# Reading a helical binder against the VapC toxin

## The target and its site

The target is the ribonuclease VapC from an unclassified member of the Betaproteobacteria. VapC proteins are the toxin half of bacterial toxin-antitoxin pairs. Every structure and every verdict on binding here is computed; nothing has been measured.

Target sequence: MPISPRTLAATCASASVPGAIVDSGALVAWFNRRDRHHARVRAYLDGFRGELVTTWPVLVETVHLLPTRLGVAFLQWVNAGGVTIHEMPPDSIATIATLVAKYADNAMDVTDASLLWLADRSGVSDMITIDDAHFAAYRTPGGKALRNLI

Starting binder, a 69-residue minibinder: MSKSDKIILFRNLVLYAEAAFQDDDPLSKEEIDAHIEALEELKNDISFPSDEDARDFIDSLIDEFEKRR

Folding the sequences together gives this model.
Amino acid sequence: MPISPRTLAATCASASVPGAIVDSGALVAWFNRRDRHHARVRAYLDGFRGELVTTWPVLVETVHLLPTRLGVAFLQWVNAGGVTIHEMPPDSIATIATLVAKYADNAMDVTDASLLWLADRSGVSDMITIDDAHFAAYRTPGGKALRNLI
Amino acid sequence: MSKSDKIILFRNLVLYAEAAFQDDDPLSKEEIDAHIEALEELKNDISFPSDEDARDFIDSLIDEFEKRR
């Protein structure tokens, strides 16, 4: 079977720049210049050339935490292609439940668990978060740690 | 335009989105015009029609700045 131009191009892009998982705290800090972490997140992301990936729970939490007008801008930016939202099939729910139960003492929520699921499913372990300590204790279902890039 | 170039473009649009939608910082007419001009130039760098969603987003930012003129 011939390799499609899109498949070949994606392979080349993957070889040159790795992707990163972005959490809601980083997105809020990036989109709101009044956030105390804005300068930190912006300084890194201005030069980051990798694909940003995340999950629908992160999208929901980001909109909830942003001022309403900025939340609209954020949703429009996501729709235009600013970050890739990975689909979470219904069978991911069992993994989410297991992770939340496993890390209950760390107060892991569904949003955090969705990022560990994403890391396991995609093989991406690089992360952009303002909360280094929060994610340092977590391991994916496959036993991998996440590495914070900022 | 490469995938990496489009990613960098969308990073820059975050700054414009915040400026357009966070209206509690006053902007002079000259500052608004400069933002609109910069957004128009960014649109010229985007391949169309394959980037219709990006163009539509940039147009929405221009419309928000126009409301503040």

The site combines greasy and charged surface. The target's Trp30, Phe31 and Trp77 offer aromatic faces, with Leu70, Ala73 and Ala80 adding smaller apolar patches. Around them are arginines, namely Arg33, Arg34, Arg42, Arg49 and Arg69, and the loop segments Phe48 to Gly50 and Gly81 to Gly82.

The starting binder meets this surface with helices 1 and 3. On helix 1, Phe10 and Val14 pack against Trp77, Arg11 packs on Trp30 and Leu52, and Glu18 pairs with Arg33. Asp23, Asp24 and Asp25, in the loop that follows, pair with the target's arginines. On helix 3, Phe57 packs on Gln76, Trp77 and Ala80.

## The first turns of helix 1

The first mutant is I8W/A54W. Ile8, on helix 1, packs on the target's Arg49, while Ala54, on helix 3, only grazes Ala80. Carrying I8W/A54W, the binder is predicted to attach less firmly, and the running best stays the starting design. The model settles on no reliable placement for either tryptophan, so the contacts do not explain the result. The bulk added at two places at once may be hard to fit.

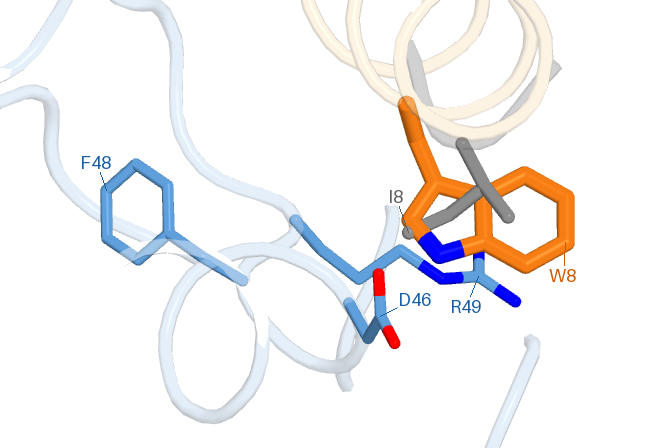
Close-up of I8W, with the old side chain in gray, the new one in orange and the target's Asp46, Phe48 and Arg49 in blue. In every panel, a dashed line is a polar contact in that particular model; the discussion ignores those that don't recur across predictions.

The next mutant is S4N/N12K, both on helix 1. Ser4 lightly touches the target's Arg49, and Asn12 has no steady contact. Taken together, S4N/N12K appear to favor binding in the model, and this mutant becomes the running best. Asn4 touches Arg49 as lightly as serine did, and Lys12 still meets nothing, so the contacts leave the gain unexplained.

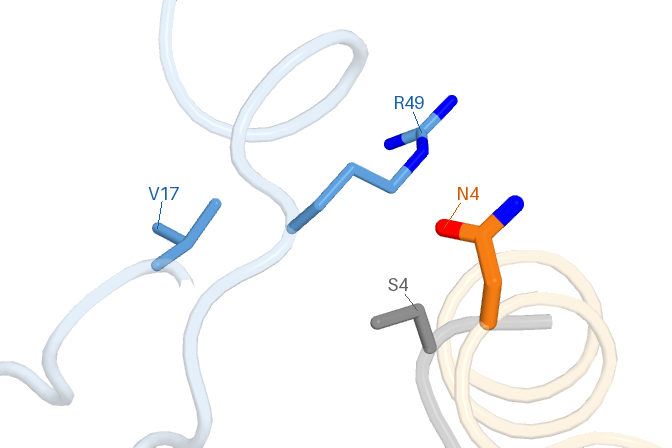
Close-up of S4N beside the target's Val17 and Arg49.

## Around Phe31 and Arg33

N4I/E18P changes the new Asn4, which lightly touches Arg49, and Glu18, which packs on the target's Arg33 and forms a salt bridge with it. On this prediction, N4I/E18P would make binding much weaker, so the running best stands. Ile4 touches Arg49 no more than before. Pro18 packs on Phe31 and Arg33 without the salt bridge, and the binder's Arg68 now lies near the target's Arg69, like charge to like. Proline fits poorly inside a helix, which is a likely part of the cost.

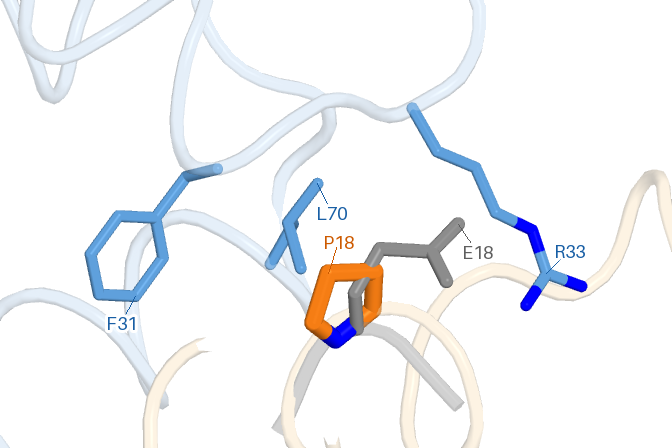
Close-up of E18P with the target's Phe31, Arg33 and Leu70.

N4Y/E18D revisits the same two positions, with the same starting contacts: a light touch on Arg49, and packing plus a salt bridge at Arg33. Carrying N4Y/E18D, the binder is predicted to attach far less firmly, and the running best is unchanged. Neither new side chain has a trustworthy placement. Aspartate keeps glutamate's charge, so loss of charge cannot be the reason, and the contacts offer no other.

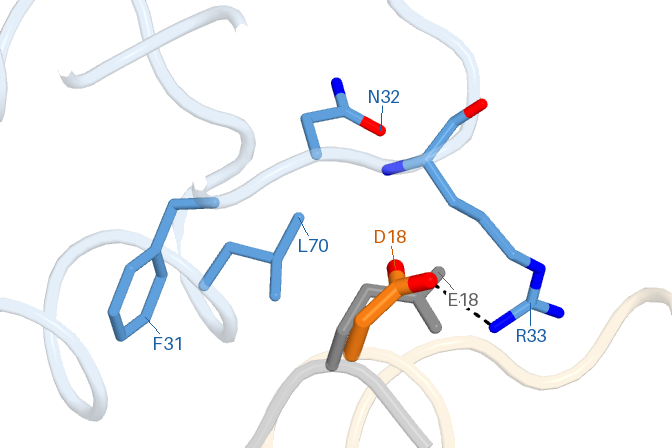
Close-up of E18D with the target's Phe31, Asn32, Arg33 and Leu70.

E18P/Q22F pairs the proline with a change one turn further along helix 1. Glu18 holds Arg33 as before, and Gln22 hydrogen-bonds to the target's Asn32. Taken together, E18P/Q22F appear to disfavor binding strongly in the model, and the running best holds. The new side chains cannot be placed with confidence. Phenylalanine cannot replace glutamine's side-chain hydrogen bond, which may add to the trouble proline brings to a helix.

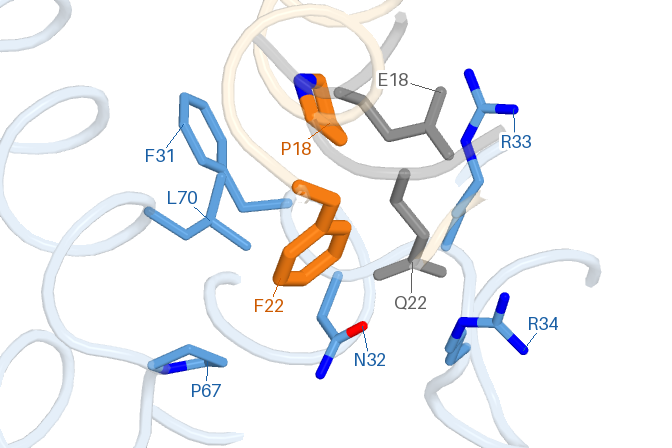
Close-up of Q22F and E18P with the target's Phe31, Asn32, Arg33, Arg34, Pro67 and Leu70.

## The middle of helix 1

R11S/V14F/D24Q changes three contact residues. Arg11 packs on the target's Trp30 and Leu52, and its side chain hydrogen-bonds to the backbone of Leu45, Phe48 and Gly50. Val14 packs on Trp30, Phe31 and Trp77, and Asp24, in the loop, forms a salt bridge with Arg34. On this prediction, R11S/V14F/D24Q would make binding much weaker, and the running best stays. No dependable pose emerges. Serine is too short to replace arginine's reach, and glutamine has no charge to offer Arg34, but the shares of the loss cannot be separated.

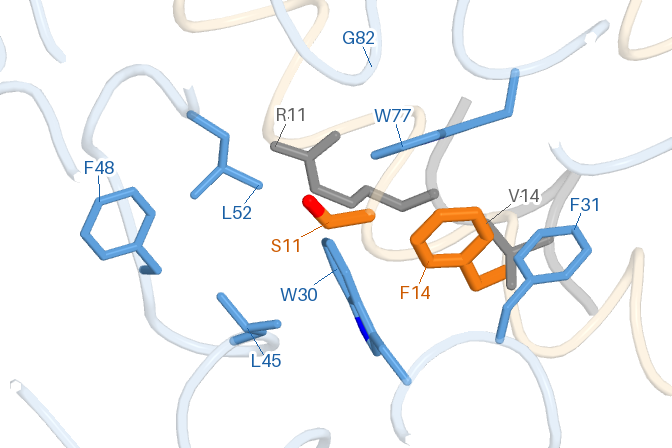
Close-up of R11S and V14F with the target's Trp30, Phe31, Leu45, Phe48, Leu52, Trp77 and Gly82.

I7M/V14T/Y16A also falls on helix 1. Ile7 packs on the target's Arg49, Val14 on Trp30, Phe31 and Trp77, and Tyr16 has no steady partner. Carrying I7M/V14T/Y16A, the binder is predicted to attach more firmly, and this mutant becomes the running best. The whole binder shifts. Thr14 hydrogen-bonds to Trp77, while Met7 and Ala16 make only light contacts. Elsewhere, Asp5 gains a salt bridge with Arg49, Asn4 hydrogen-bonds to that residue's backbone, and Ile8 packs on Phe48; Phe10 loses its backbone hydrogen bond to Trp77. The new polar contacts may outweigh the lost ones, though no single substitution can be credited.

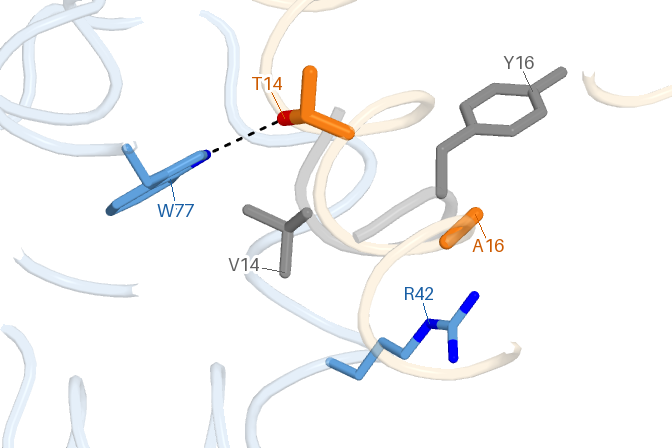
Close-up of V14T and Y16A with the target's Arg42 and Trp77, the old binder laid onto the new pose.

D5I/L15R/E18I starts from that shifted pose. Asp5 pairs with the target's Arg49, Leu15 packs on Trp30, Phe31 and Trp77, and Glu18 packs on Phe31. Taken together, D5I/L15R/E18I appear to disfavor binding strongly in the model, so the running best stands. Ile5 only brushes Arg49. Arg15 gains a salt bridge with Asp46 but sits near Arg42, a like charge, and no longer packs on Trp77. Ile18 packs on Phe31, Ala73 and Trp77, so its own contacts look sound. The lost Asp5 pairing and the crowding of positive charge are plausible causes.

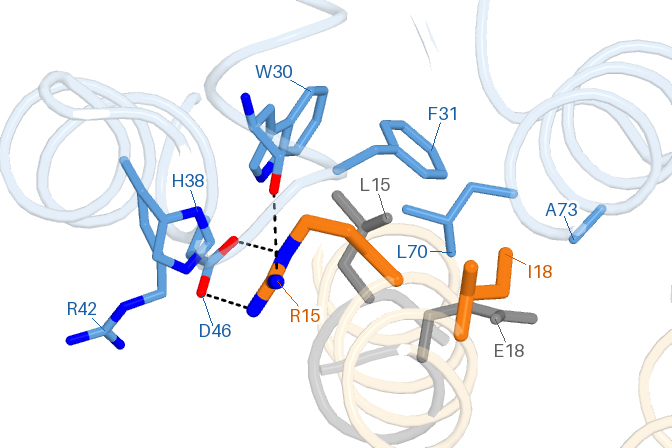
Close-up of L15R and E18I with the target's Trp30, Phe31, His38, Arg42, Asp46, Leu70 and Ala73.

L15A tests one position alone: Leu15, packed on the target's Trp30, Phe31 and Trp77. On this prediction, L15A would make binding much weaker, and the running best is kept. Ala15 reaches only Trp30, and Ile8 loses its packing on Phe48. Alanine is probably too small to cover the aromatic patch.

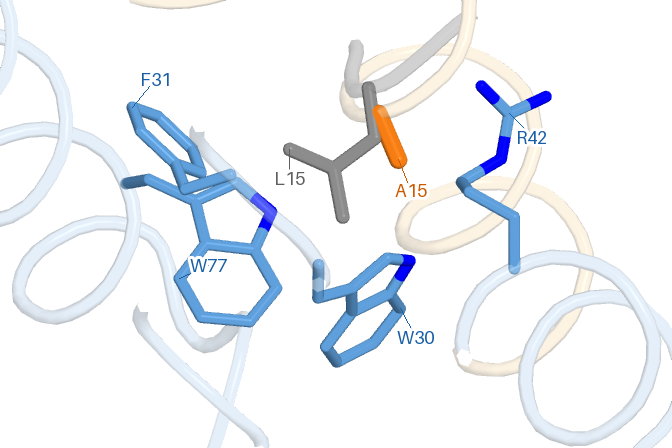
Close-up of L15A with the target's Trp30, Phe31, Arg42 and Trp77.

D5W/R11L alters two charged residues. Asp5 forms its salt bridge with the target's Arg49; Arg11 packs on Trp30 and Leu52, and its side chain hydrogen-bonds to the backbone of Gly50 and Gly82. Carrying D5W/R11L, the binder is predicted to attach far less firmly, and the running best does not move. The model gives no reliable pose. Neither replacement carries a charge, and leucine cannot hydrogen-bond through its side chain, so lost polar contacts are a reasonable suspicion.

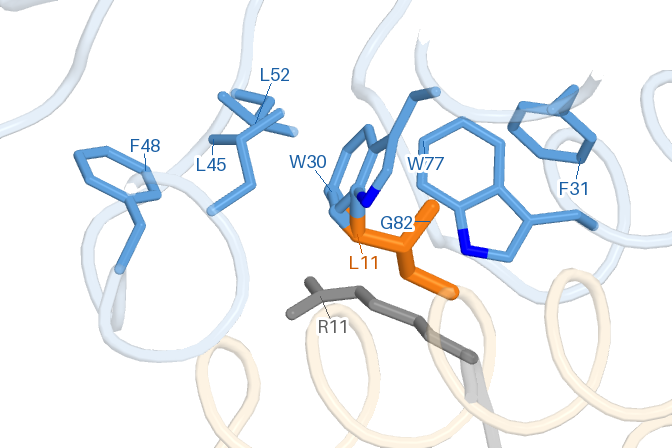
Close-up of R11L with the target's Trp30, Phe31, Leu45, Phe48, Leu52, Trp77 and Gly82.

L15I/Q22E returns to two familiar positions. Leu15 packs on the target's three aromatics. Gln22 packs on Arg33 and Leu70, its side chain hydrogen-bonds to the backbone of Phe31 and Arg33, and its own backbone hydrogen-bonds to Arg34. Taken together, L15I/Q22E appear to disfavor binding strongly in the model, and the running best remains. The pose shifts. Ile15 packs on Arg42 instead of the aromatics, Glu22 keeps only a salt bridge with Arg34, and Asp5 loses Arg49. The lost aromatic packing is a likely contributor.

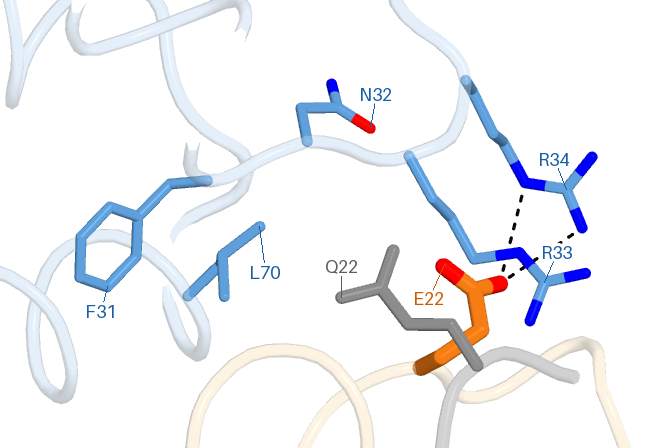
Close-up of Q22E with the target's Phe31, Asn32, Arg33, Arg34 and Leu70.

## From Arg49 to Arg33

I8W now appears alone, in the shifted pose, where Ile8 packs on the target's Phe48 and Arg49. On this prediction, I8W would make binding stronger, and this mutant is the new running best. The side chain of Trp8 hydrogen-bonds to the backbone of Asp46 and packs on Gly47 and Arg49. Tryptophan is larger than isoleucine and can hydrogen-bond as well, which probably helps. The same substitution came out worse beside A54W in the starting design; whether its partner or the older pose was to blame is unresolved.

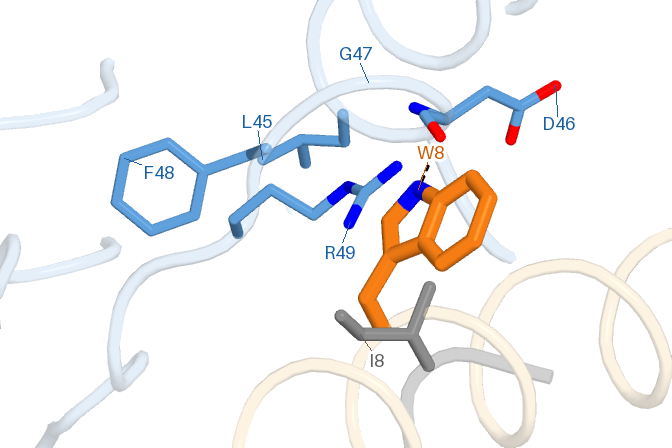
Close-up of I8W with the target's Leu45, Asp46, Gly47, Phe48 and Arg49.

E18L/D23K removes two negative charges. Glu18 packs on the target's Phe31 and forms a salt bridge with Arg69; Asp23, in the loop, packs on Arg33 and pairs with it. Carrying E18L/D23K, the binder is predicted to attach more firmly, and it becomes the running best. Leu18 packs on Phe31 and Ala73, an apolar match that may repay the lost salt bridge. Lys23 still packs on Arg33 despite the like charge, and nothing in the contacts explains why that would help.

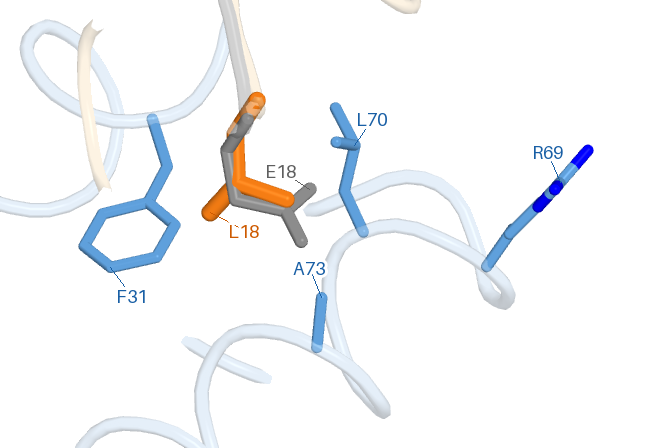
Close-up of E18L with the target's Phe31, Arg69, Leu70 and Ala73.

Q22L/P49R/D53H spans both binding helices and the loop before helix 3. Gln22 makes the same hydrogen bonds and packing as before, Pro49 touches nothing steadily, and Asp53 packs on the target's Asn79. Taken together, Q22L/P49R/D53H appear to disfavor binding strongly in the model, and the running best stays. Leu22 still packs on Arg33 and Leu70 but loses every hydrogen bond, Arg49 of the binder finds no partner, and His53 makes only light contact. Leucine's inability to hydrogen-bond through its side chain is the likeliest weakness.

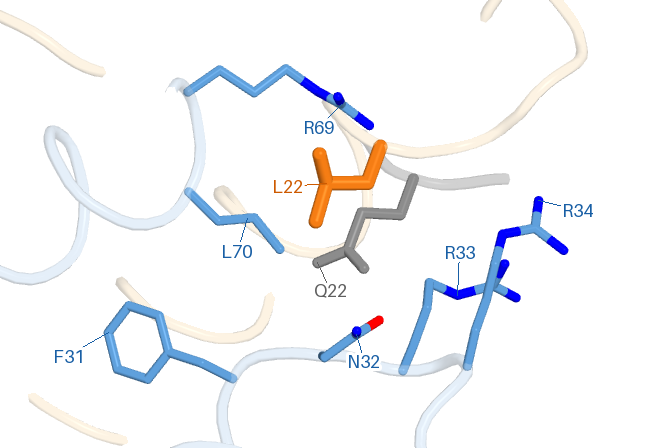
Close-up of Q22L with the target's Phe31, Asn32, Arg33, Arg34, Arg69 and Leu70.

## Helix 3 and the facing aromatics

S50R lies in the loop before helix 3, where Ser50 has no steady contact. On this prediction, S50R would make binding no different, and the running best is retained. Arg50 does hydrogen-bond to the target's Asn79, but a single polar contact at the rim may be worth little.

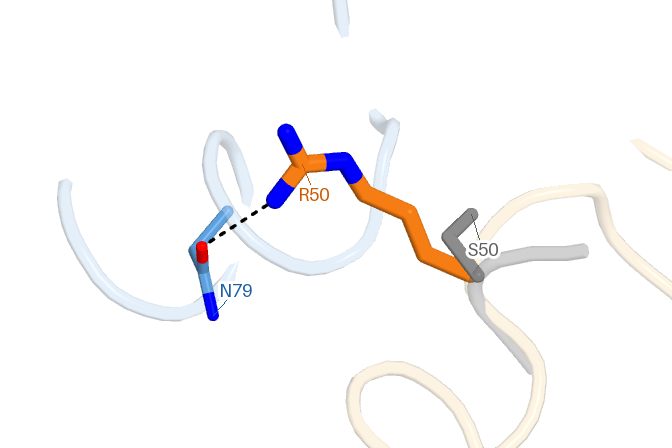
Close-up of S50R with the target's Asn79, the old binder laid onto the new pose.

F10E/L15A changes two apolar residues of helix 1. Phe10 packs on the target's Trp77, Ala80 and Gly82, and Leu15 on Trp30, Phe31 and Trp77. Carrying F10E/L15A, the binder is predicted to attach far less firmly, and the running best holds. Neither side chain is placed reliably. L15A is already very costly alone, so the share of F10E is unknown, though a charged glutamate is a poor substitute for an aromatic ring against Trp77.

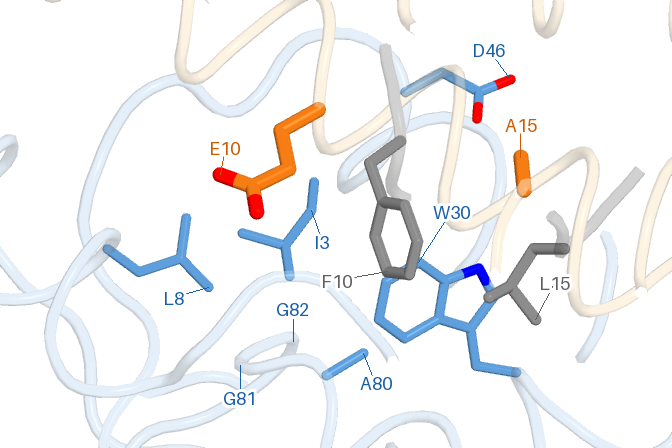
Close-up of F10E and L15A with the target's Ile3, Leu8, Trp30, Asp46, Ala80, Gly81 and Gly82.

R11F/L15F puts two aromatic rings on helix 1. Arg11 packs on the target's Trp30, Leu52, Trp77 and Gly82, and its side chain hydrogen-bonds to the backbone of Phe48 and Gly50; Leu15 covers the three aromatics. Taken together, R11F/L15F appear to disfavor binding strongly in the model, and the running best stands. No trustworthy pose results. Phenylalanine cannot supply arginine's hydrogen bonds, and a ring may be too bulky where leucine sits.

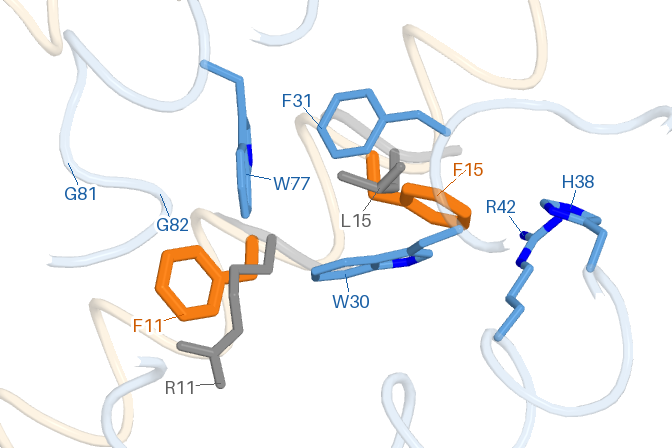
Close-up of R11F and L15F with the target's Trp30, Phe31, His38, Arg42, Trp77, Gly81 and Gly82.

D24E/F57E concerns Asp24, paired with the target's Arg34, and Phe57 on helix 3, packed on Gln76, Trp77 and Ala80. On this prediction, D24E/F57E would make binding weaker, and the running best is unchanged. Glu24 keeps the salt bridge. Glu57 still packs on Gln76 and Ala80 but loses Trp77, and swapping an aromatic ring for a charge there is the likelier source of the loss.

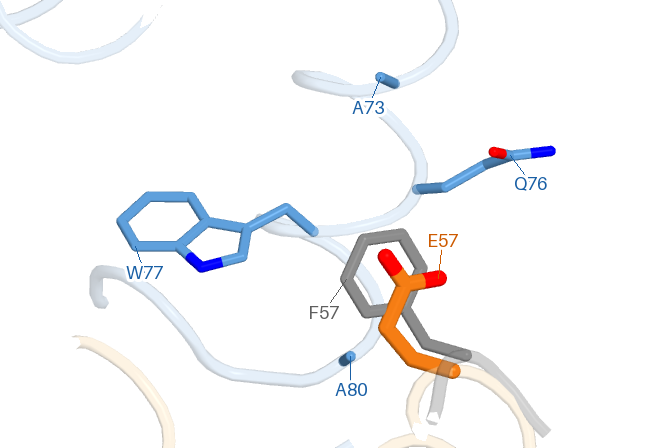
Close-up of F57E with the target's Ala73, Gln76, Trp77 and Ala80.

## The finished interface

The overall best is the E18L/D23K mutant, which also carries S4N, I7M, I8W, N12K, V14T and Y16A. It is predicted to bind far better than the starting design, through an interface the model places with confidence.

Final sequence: MSKNDKMWLFRKLTLAALAAFQKDDPLSKEEIDAHIEALEELKNDISFPSDEDARDFIDSLIDEFEKRR

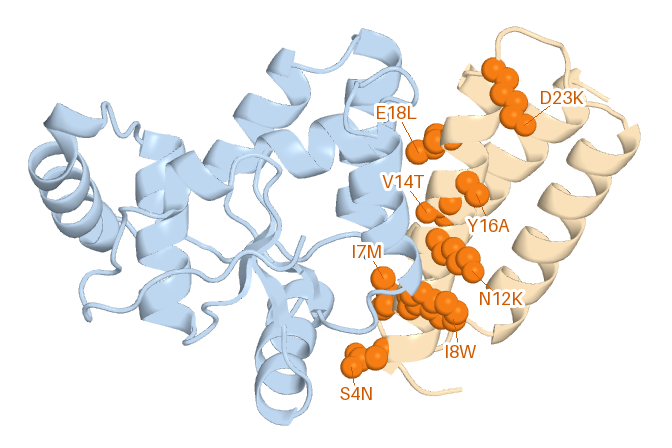
The whole final complex, target in pale blue and binder in pale orange, with the side chains that differ from the start as orange spheres.

## What this site asks of a binder

The predictions favor an apolar stripe along helix 1 facing the target's Trp30, Phe31 and Trp77. Leucine at position 15 is the firmest lesson: alanine alone is very costly, and isoleucine, phenylalanine and arginine all fare badly in combinations. Phe10 and Phe57 appear to want to stay aromatic against Trp77, though each was tested only alongside another change. Leucine at 18 suits Phe31 and Ala73, with the caveat that it arrived together with D23K.

Polar side chains matter where they reach the target's backbone. Arg11 and Gln22 do this, and every replacement tried at either accompanies a large predicted loss, always in company. Trp8 adds a similar contact near Asp46, and is favored alone once the pose has shifted. Thr14 hydrogen-bonds to Trp77, but its own worth is not isolated.

Acidic residues at 5 and 24 suit Arg49 and Arg34. Yet not every salt bridge is precious, since the best design gives up those at 18 and 23. What the predictions advise against is proline within helix 1, a positive charge at 15 near Arg42, and acidic residues in place of the aromatics facing Trp77. New contacts at the rim, as at position 50, promise little.